# Designing a minibinder for a Pedobacter DUF2383 protein

The target is a DUF2383 domain-containing protein from Pedobacter, possibly a single domain of it.

Target sequence: MKTIDDLQLENELQELYLVTKYWLSGLEFCKGELNFFRKLSSGYICNIKGKISNLQLLLQRTEMLERKIKEASLHVTAYLKFLEPIILDSTQNISILLLNKHLDLENEINILFEDFQYVKQEIFGAQDPLILTKAH

Starting 68-residue binder: SREIWERIEEEILRRAVEAGISEEEARYGWRFMKSLFVNNGVPPEEVEELGEEVLAKLVEVLREERAQ

Predicted structure:
């Protein structure tokens, strides 16, 4: 028979799991968008007479962000692998280690999502409601 | 120059759809490419001169996305 405390712990673990899955989905979307942007901007733009220097800086920022997103995806995946056995074993409690890892990831993810929005603003020059709403 | 941008967009969308790209995907990809040109000060006349290169790039990248 499950106690109220047992049901509350299960709910808290499910929230950590769902947020982690949400982060993976968001990172995958950002990764796909940045790869798409980089591919569309490559090659042919070097033949266009104009303000190439601004594009070069933007491409550098895009590449750095892609690397950070790839690294964050590894961190989130490792956390998920750490979390999944704990969810399956209903005798486990939420530890301070779990919460500290979650908070560290939350900060990393929030910074990356903010940086992604900033890159999109630089690419499009102004807020584009279609672009800003597609990921979230 | 609004007329030139509209002419370029109409041609690119039509030909991308003929190449099997959905109108939604073609429109999204073109909006990104147009924004890159505009924000880097490239006039539409120069973009129109590159029309085939721009179209080929759009189709190439969007087809790669579908294959994944």
């Amino acid at each position: 028979m499950k106690t109220i405390d047992d049901l509350q712990l299960e709910n808290e673990l499910q929230e950590l799991y769902l947020v982690t899955k949400y982060w993976l989905s968001g990172l995958e979307f950002c990764k796909g968008e940045l790869n798409f942007f980089r591919k569309l901007s490559s090659g042919y733009i070097c033949n266009i007479k104009g303000k190439i220097s601004n594009l070069q800086l933007l491409l550098q920022r895009t590449e750095m962000l892609e690397r950070k997103i790839k690294e964050a995806s590894l961190h989130v995946t490792a956390y998920l692998k750490f979390l999944e056995p704990i969810i399956l074993d209903s005798t486990q409690n939420i530890s301070i280690l779990l919460l500290n890892k979650h908070l560290d990831l939350e900060n990393e993810i929030n910074i990356l999502f903010e940086d992604f929005q900033y890159v999109k603003q630089e690419i499009f020059g102004a807020q584009d409601p279609l672009i800003l709403t597609k990921a979230h | 120059s609004r007329e030139i941008w509209e002419r370029i967009e109409e041609e690119i969308l039509r030909r991308a759809v003929e190449a099997g790209i959905s109108e939604e995907e073609a429109r999204y990809g073109w909006r990104f490419m147009k924004s890159l040109f505009v924000n880097n000060g490239v006039p539409p006349e120069e973009v129109e001169e590159l029309g085939e290169e721009v179209l080929a790039k759009l189709v190439e990248v969007l087809r790669e996305e579908r294959a994944q």

The site is largely helical, with a hydrophobic surface formed by target F36, F37, L40, Y44, I48, I123 and F124, alongside charged E33 and K39. The binder meets it with its second and third helices. All structures and binding outcomes here are computed predictions, with no affinity measurements behind them.

## Trial 1: L58→A

Following L58→A, the binder is predicted to bind less tightly. Binder L58, in helix 3, only grazes target L40, yet alanine leaves no reliable pose. The leucine may support the binder's own helical packing.

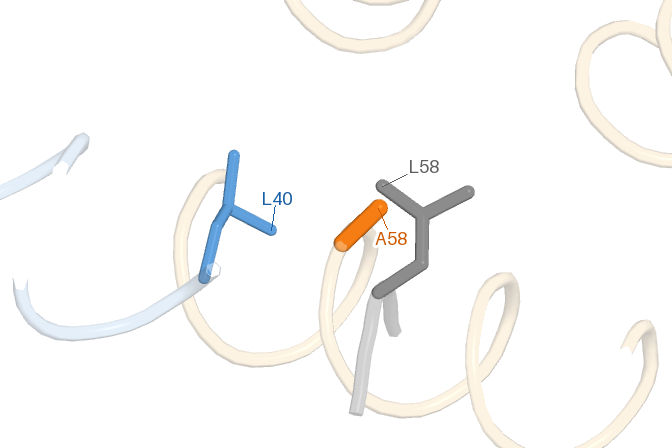
L58→A near target L40, with the old side chain gray, the new one orange and target residues blue. The close-ups each come from a single predicted structure, whose polar contacts are dashed; only those that persist from model to model count as bonds in the text.

## Trial 2: R31→H + K57→Q

If R31→H + K57→Q goes ahead, the best design so far is expected to be roughly matched. In helix 2, histidine replaces a glancing contact with target F124 by a hydrogen bond to D128 and packing on L132. In helix 3, glutamine trades lysine's contacts with target S42 and Y44 for a backbone hydrogen bond to L40 and packing on I45. Neither mutation is kept.

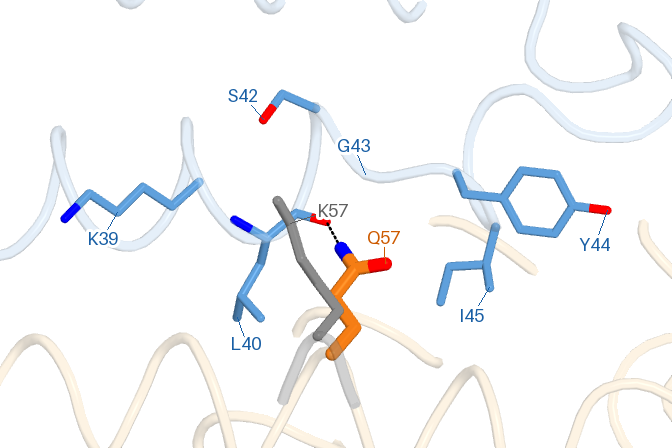
K57→Q near target L40, S42, Y44 and I45.

## Trial 3: Y28→W

The Y28→W variant underperforms the best design so far in predicted binding. Binder Y28, in helix 2, hydrogen-bonds to target E33 and packs against E33 and F36. Tryptophan yields no dependable pose, perhaps because it is bulkier and lacks the hydroxyl.

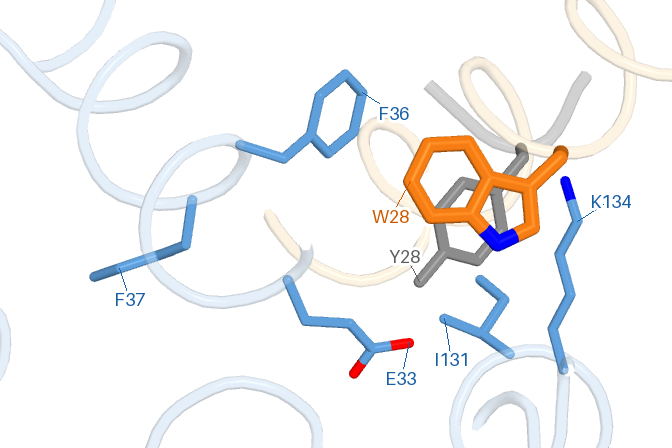
Y28→W near target E33, F36 and F37.

## Trial 4: E64→Q

The predicted effect of E64→Q is about neutral. Binder E64, in helix 3, forms a salt bridge with target K39, which uncharged glutamine scarcely reaches. That bridge apparently contributes little, though E64 stays.

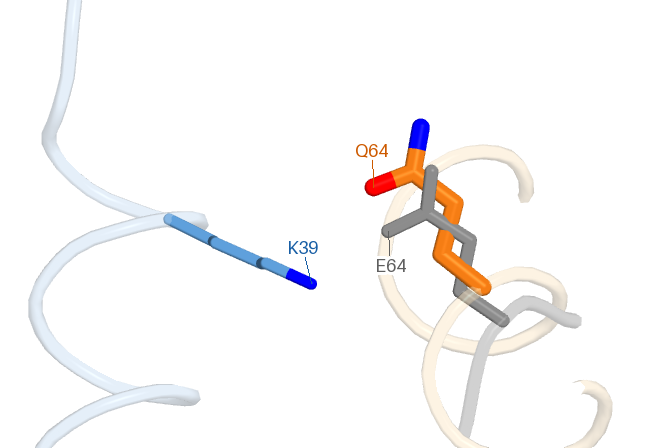
E64→Q beside target K39.

## Trial 5: G29→A

With G29→A, the binder is predicted to bind more tightly. Glycine, in helix 2, only brushes target F36 and L40, whereas alanine packs on L40. Its methyl group probably fills a small gap and may steady the helix. Elsewhere, binder S35 gains a hydrogen bond to the target I123 backbone, while binder L50 leaves target I48. A29 is carried forward.

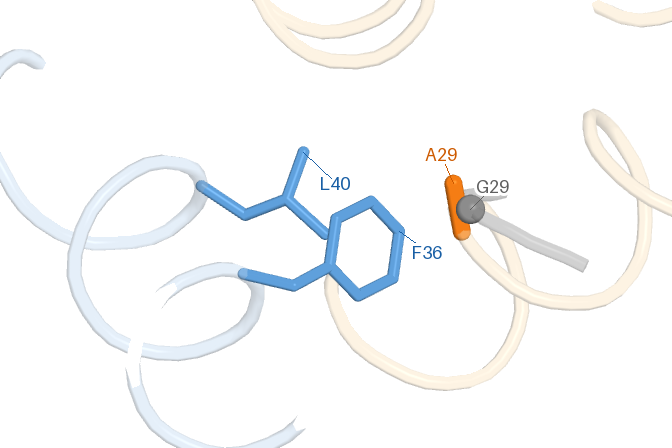
G29→A beside target F36 and L40.

## Trial 6: N40→A

If N40→A is made, predicted binding about equals that of the best design so far. Binder N40, in helix 2, rests against target K51 and L55; alanine keeps only L55. The amide seems dispensable, but the mutation is not adopted from this trial.

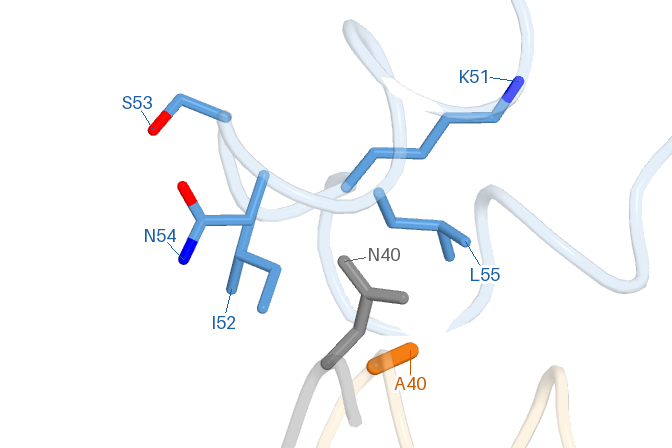
N40→A near target K51 and L55.

## Trial 7: F32→Y + K57→M

The F32→Y + K57→M variant falls short of the best design so far in modelled binding. At binder position 32, tyrosine retains target F37, L40 and F124 but loses S41 and I123. Methionine at 57 touches target G43 and cannot make lysine's hydrogen bond to S42. A hydroxyl in hydrophobic surroundings or the missing bond could be responsible; the pair does not separate them.

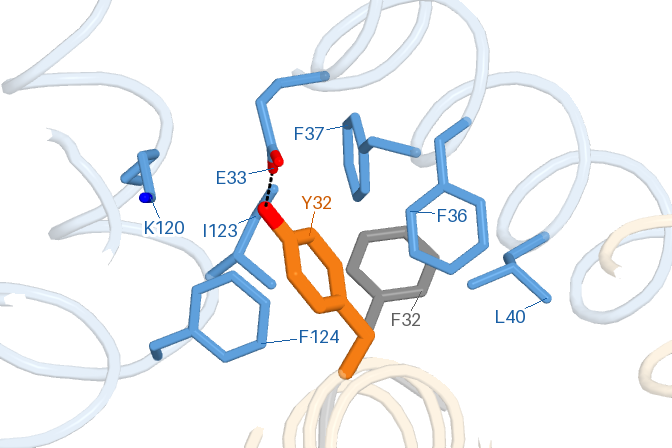
F32→Y among target F37, L40, I123 and F124.

## Trial 8: E65→R

E65→R is computed to be favorable for binding. Both side chains pack from helix 3 onto target F36, but arginine adds a salt bridge to target E33. Replacing a negative charge with a positive one beside that glutamate plausibly explains the gain. R65 is carried forward.

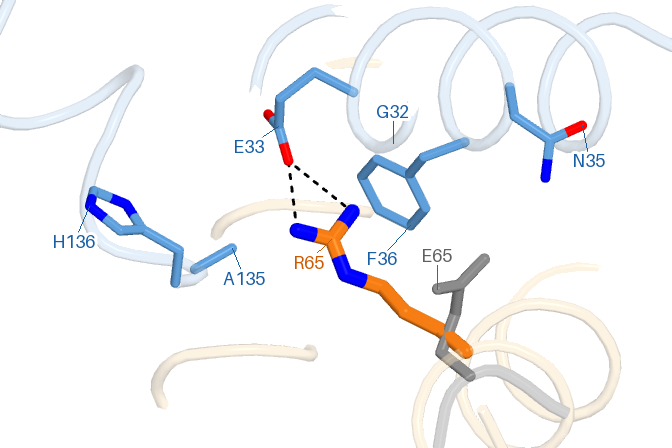
E65→R near target E33 and F36.

## Trial 9: R65→G

After R65→G, predicted binding is weaker. Glycine makes no lasting target contact, giving up both the E33 salt bridge and the F36 packing, and it may also loosen the binder helix. R65 stays.

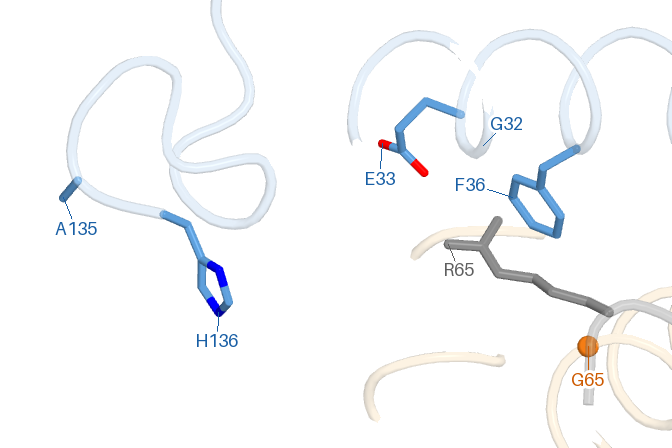
R65→G near target E33 and F36.

## Trial 10: V61→I + R65→A

If V61→I + R65→A goes ahead, the best design so far is expected to remain much the better binder. No trustworthy pose emerges. Binder V61 sits against target F36, K39 and L40, where isoleucine might be crowded, and alanine cannot form the bridge to target E33. Neither mutation is tested alone.

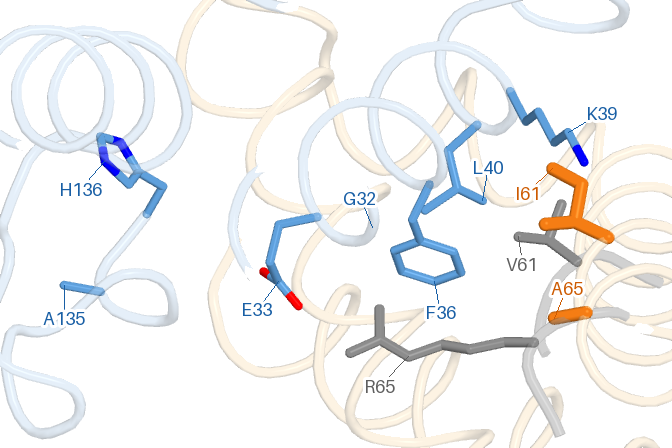
V61→I + R65→A near target E33, F36, K39 and L40.

## Trial 11: R65→Y

The R65→Y variant greatly underperforms the best design so far in predicted binding. Tyrosine packs on target G32 and F36 and hydrogen-bonds to E33, while binder S35 stops packing on target I123. The lost charge may matter, but the contacts do not explain why tyrosine fares worse than glycine.

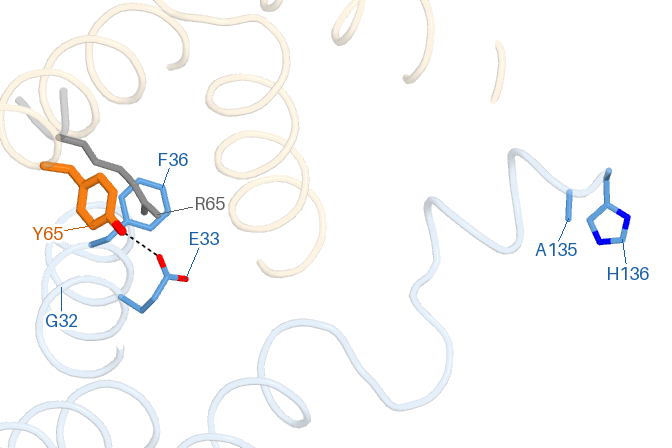
R65→Y near target G32, E33 and F36.

## Trial 12: E53→L

E53→L is roughly neutral for predicted binding. Glutamate, in helix 3, skims target Y44; leucine packs on target N47 instead, and binder E49 gains a salt bridge with target K49. These new contacts bring no evident benefit, so E53 stays.

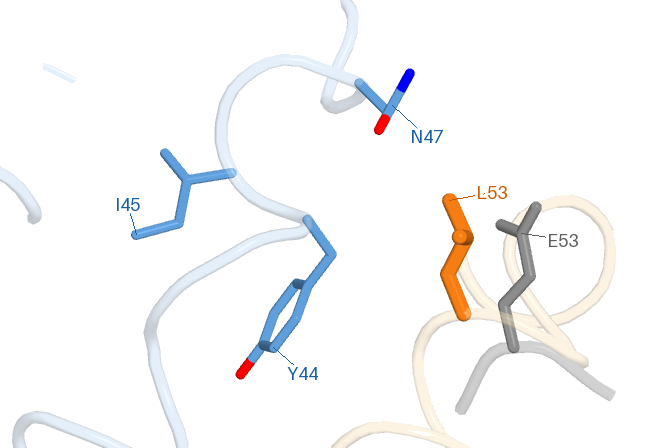
E53→L near target Y44 and N47.

## Trial 13: N39→Q + N40→A

Following N39→Q + N40→A, the binder is expected to bind more tightly. Glutamine, in helix 2, preserves asparagine's hydrogen bonds to the backbone of target E122 and I123 and adds packing on A126. Alanine packs on target I48, replacing faint contacts with K51, N54 and L55. The pose shifts: binder S35 hydrogen-bonds to the target I123 backbone and packs on Q127, and binder L36 meets target I45.

N40→A alone was neutral in an earlier design, which hints at a role for glutamine, but the two may cooperate. Both are carried forward.

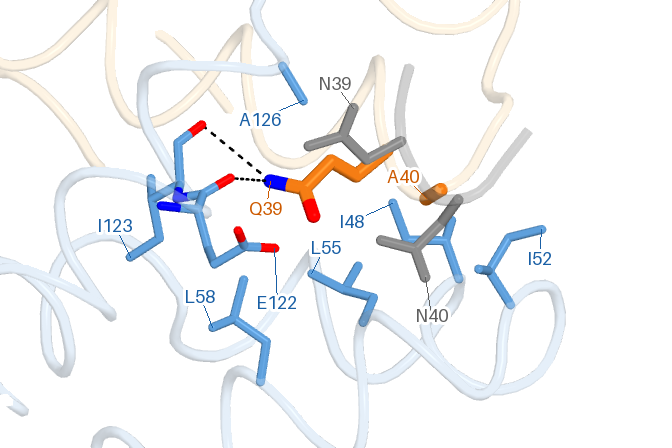
N39→Q + N40→A near target I48, E122, I123 and A126.

## Trial 14: Y28→H + V42→R

If Y28→H + V42→R is made, the best design so far stays far ahead in predicted binding. Histidine keeps contact with target E33 and F36 but loses F124. In the binder's loop, arginine exchanges valine's packing on target I48 for a hydrogen bond to the I45 backbone. Binder A29 and F37 also lose target L40 and I48, respectively. Eroded hydrophobic packing is a likely cause, though neither mutation can be singled out.

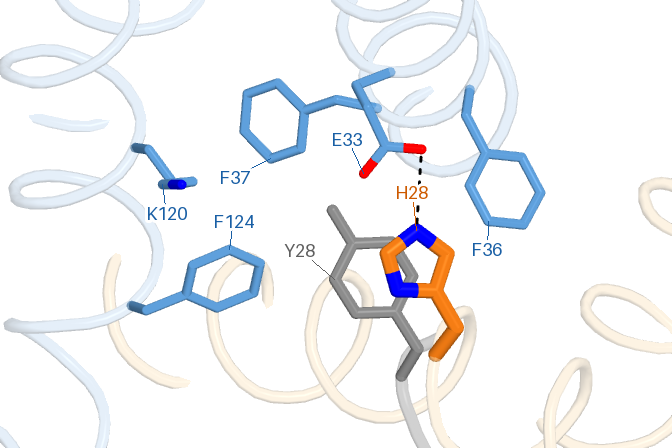
Y28→H near target E33, F36 and F124.

## Trial 15: Q39→M + L58→K

The Q39→M + L58→K variant trails the best design so far by a wide margin in modelled binding. Methionine packs on target L55, L58 and A126 but forfeits the backbone hydrogen bonds to E122 and I123. Lysine at binder position 58 bonds to the backbone of target L40 and S42, while binder K57 loses its bond to S42. Losing the amide, the leucine or both could explain the decline.

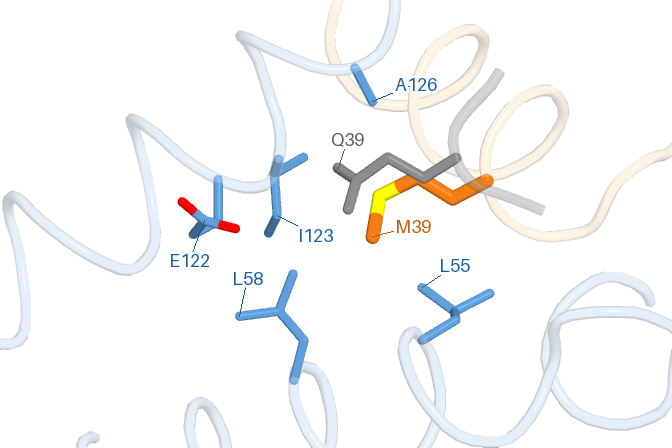
Q39→M near target L55, L58, E122, I123 and A126.

## Trial 16: F37→I

F37→I is predicted to be unfavorable for binding. Binder F37, in helix 2, spans target Y44 and I48, while isoleucine reaches only Y44. The shorter, branched side chain seems unable to cover the same surface, and F37 stays.

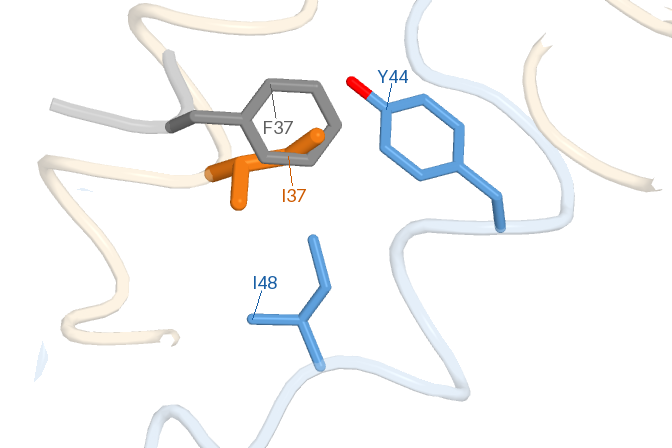
F37→I beside target Y44 and I48.

## The resulting design

The best design overall carries G29→A + N39→Q + N40→A + E65→R. It is predicted to bind far better than the starting design, with a confidently modelled interface.

Final sequence: SREIWERIEEEILRRAVEAGISEEEARYAWRFMKSLFVQAGVPPEEVEELGEEVLAKLVEVLRERRAQ

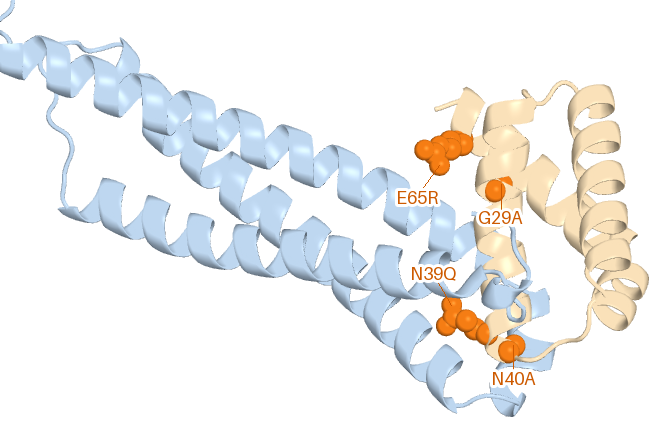
The final complex, with the target pale blue, the binder pale orange and side chains that differ from the start as orange spheres.

## What this target wants from a binder

The predictions favor a closely fitted hydrophobic center. Binder F32 lies among target F37, L40, I123 and F124, while binder F37 and V42 cover target I48, and binder M33 and V61 meet target L40. Alanine suits binder position 29, and leucine is worth retaining at 58 despite its minimal target contact.

Around that center, they favor specific polar partners: binder Y28 and positively charged R65 for target E33, and a side-chain amide at 39 for the backbone of target E122 and I123, best as Q39 paired with A40. Binder positions 53 and 64 appear more tolerant.

The predictions disfavor tryptophan at binder position 28, isoleucine at 37, alanine at 58, and glycine or tyrosine at 65. Pairs that put polar groups in place of binder F32, V42 or L58 also fare poorly, though the cause is shared or unresolved. New contacts alone are a poor guide, especially when they displace existing packing or hydrogen bonds.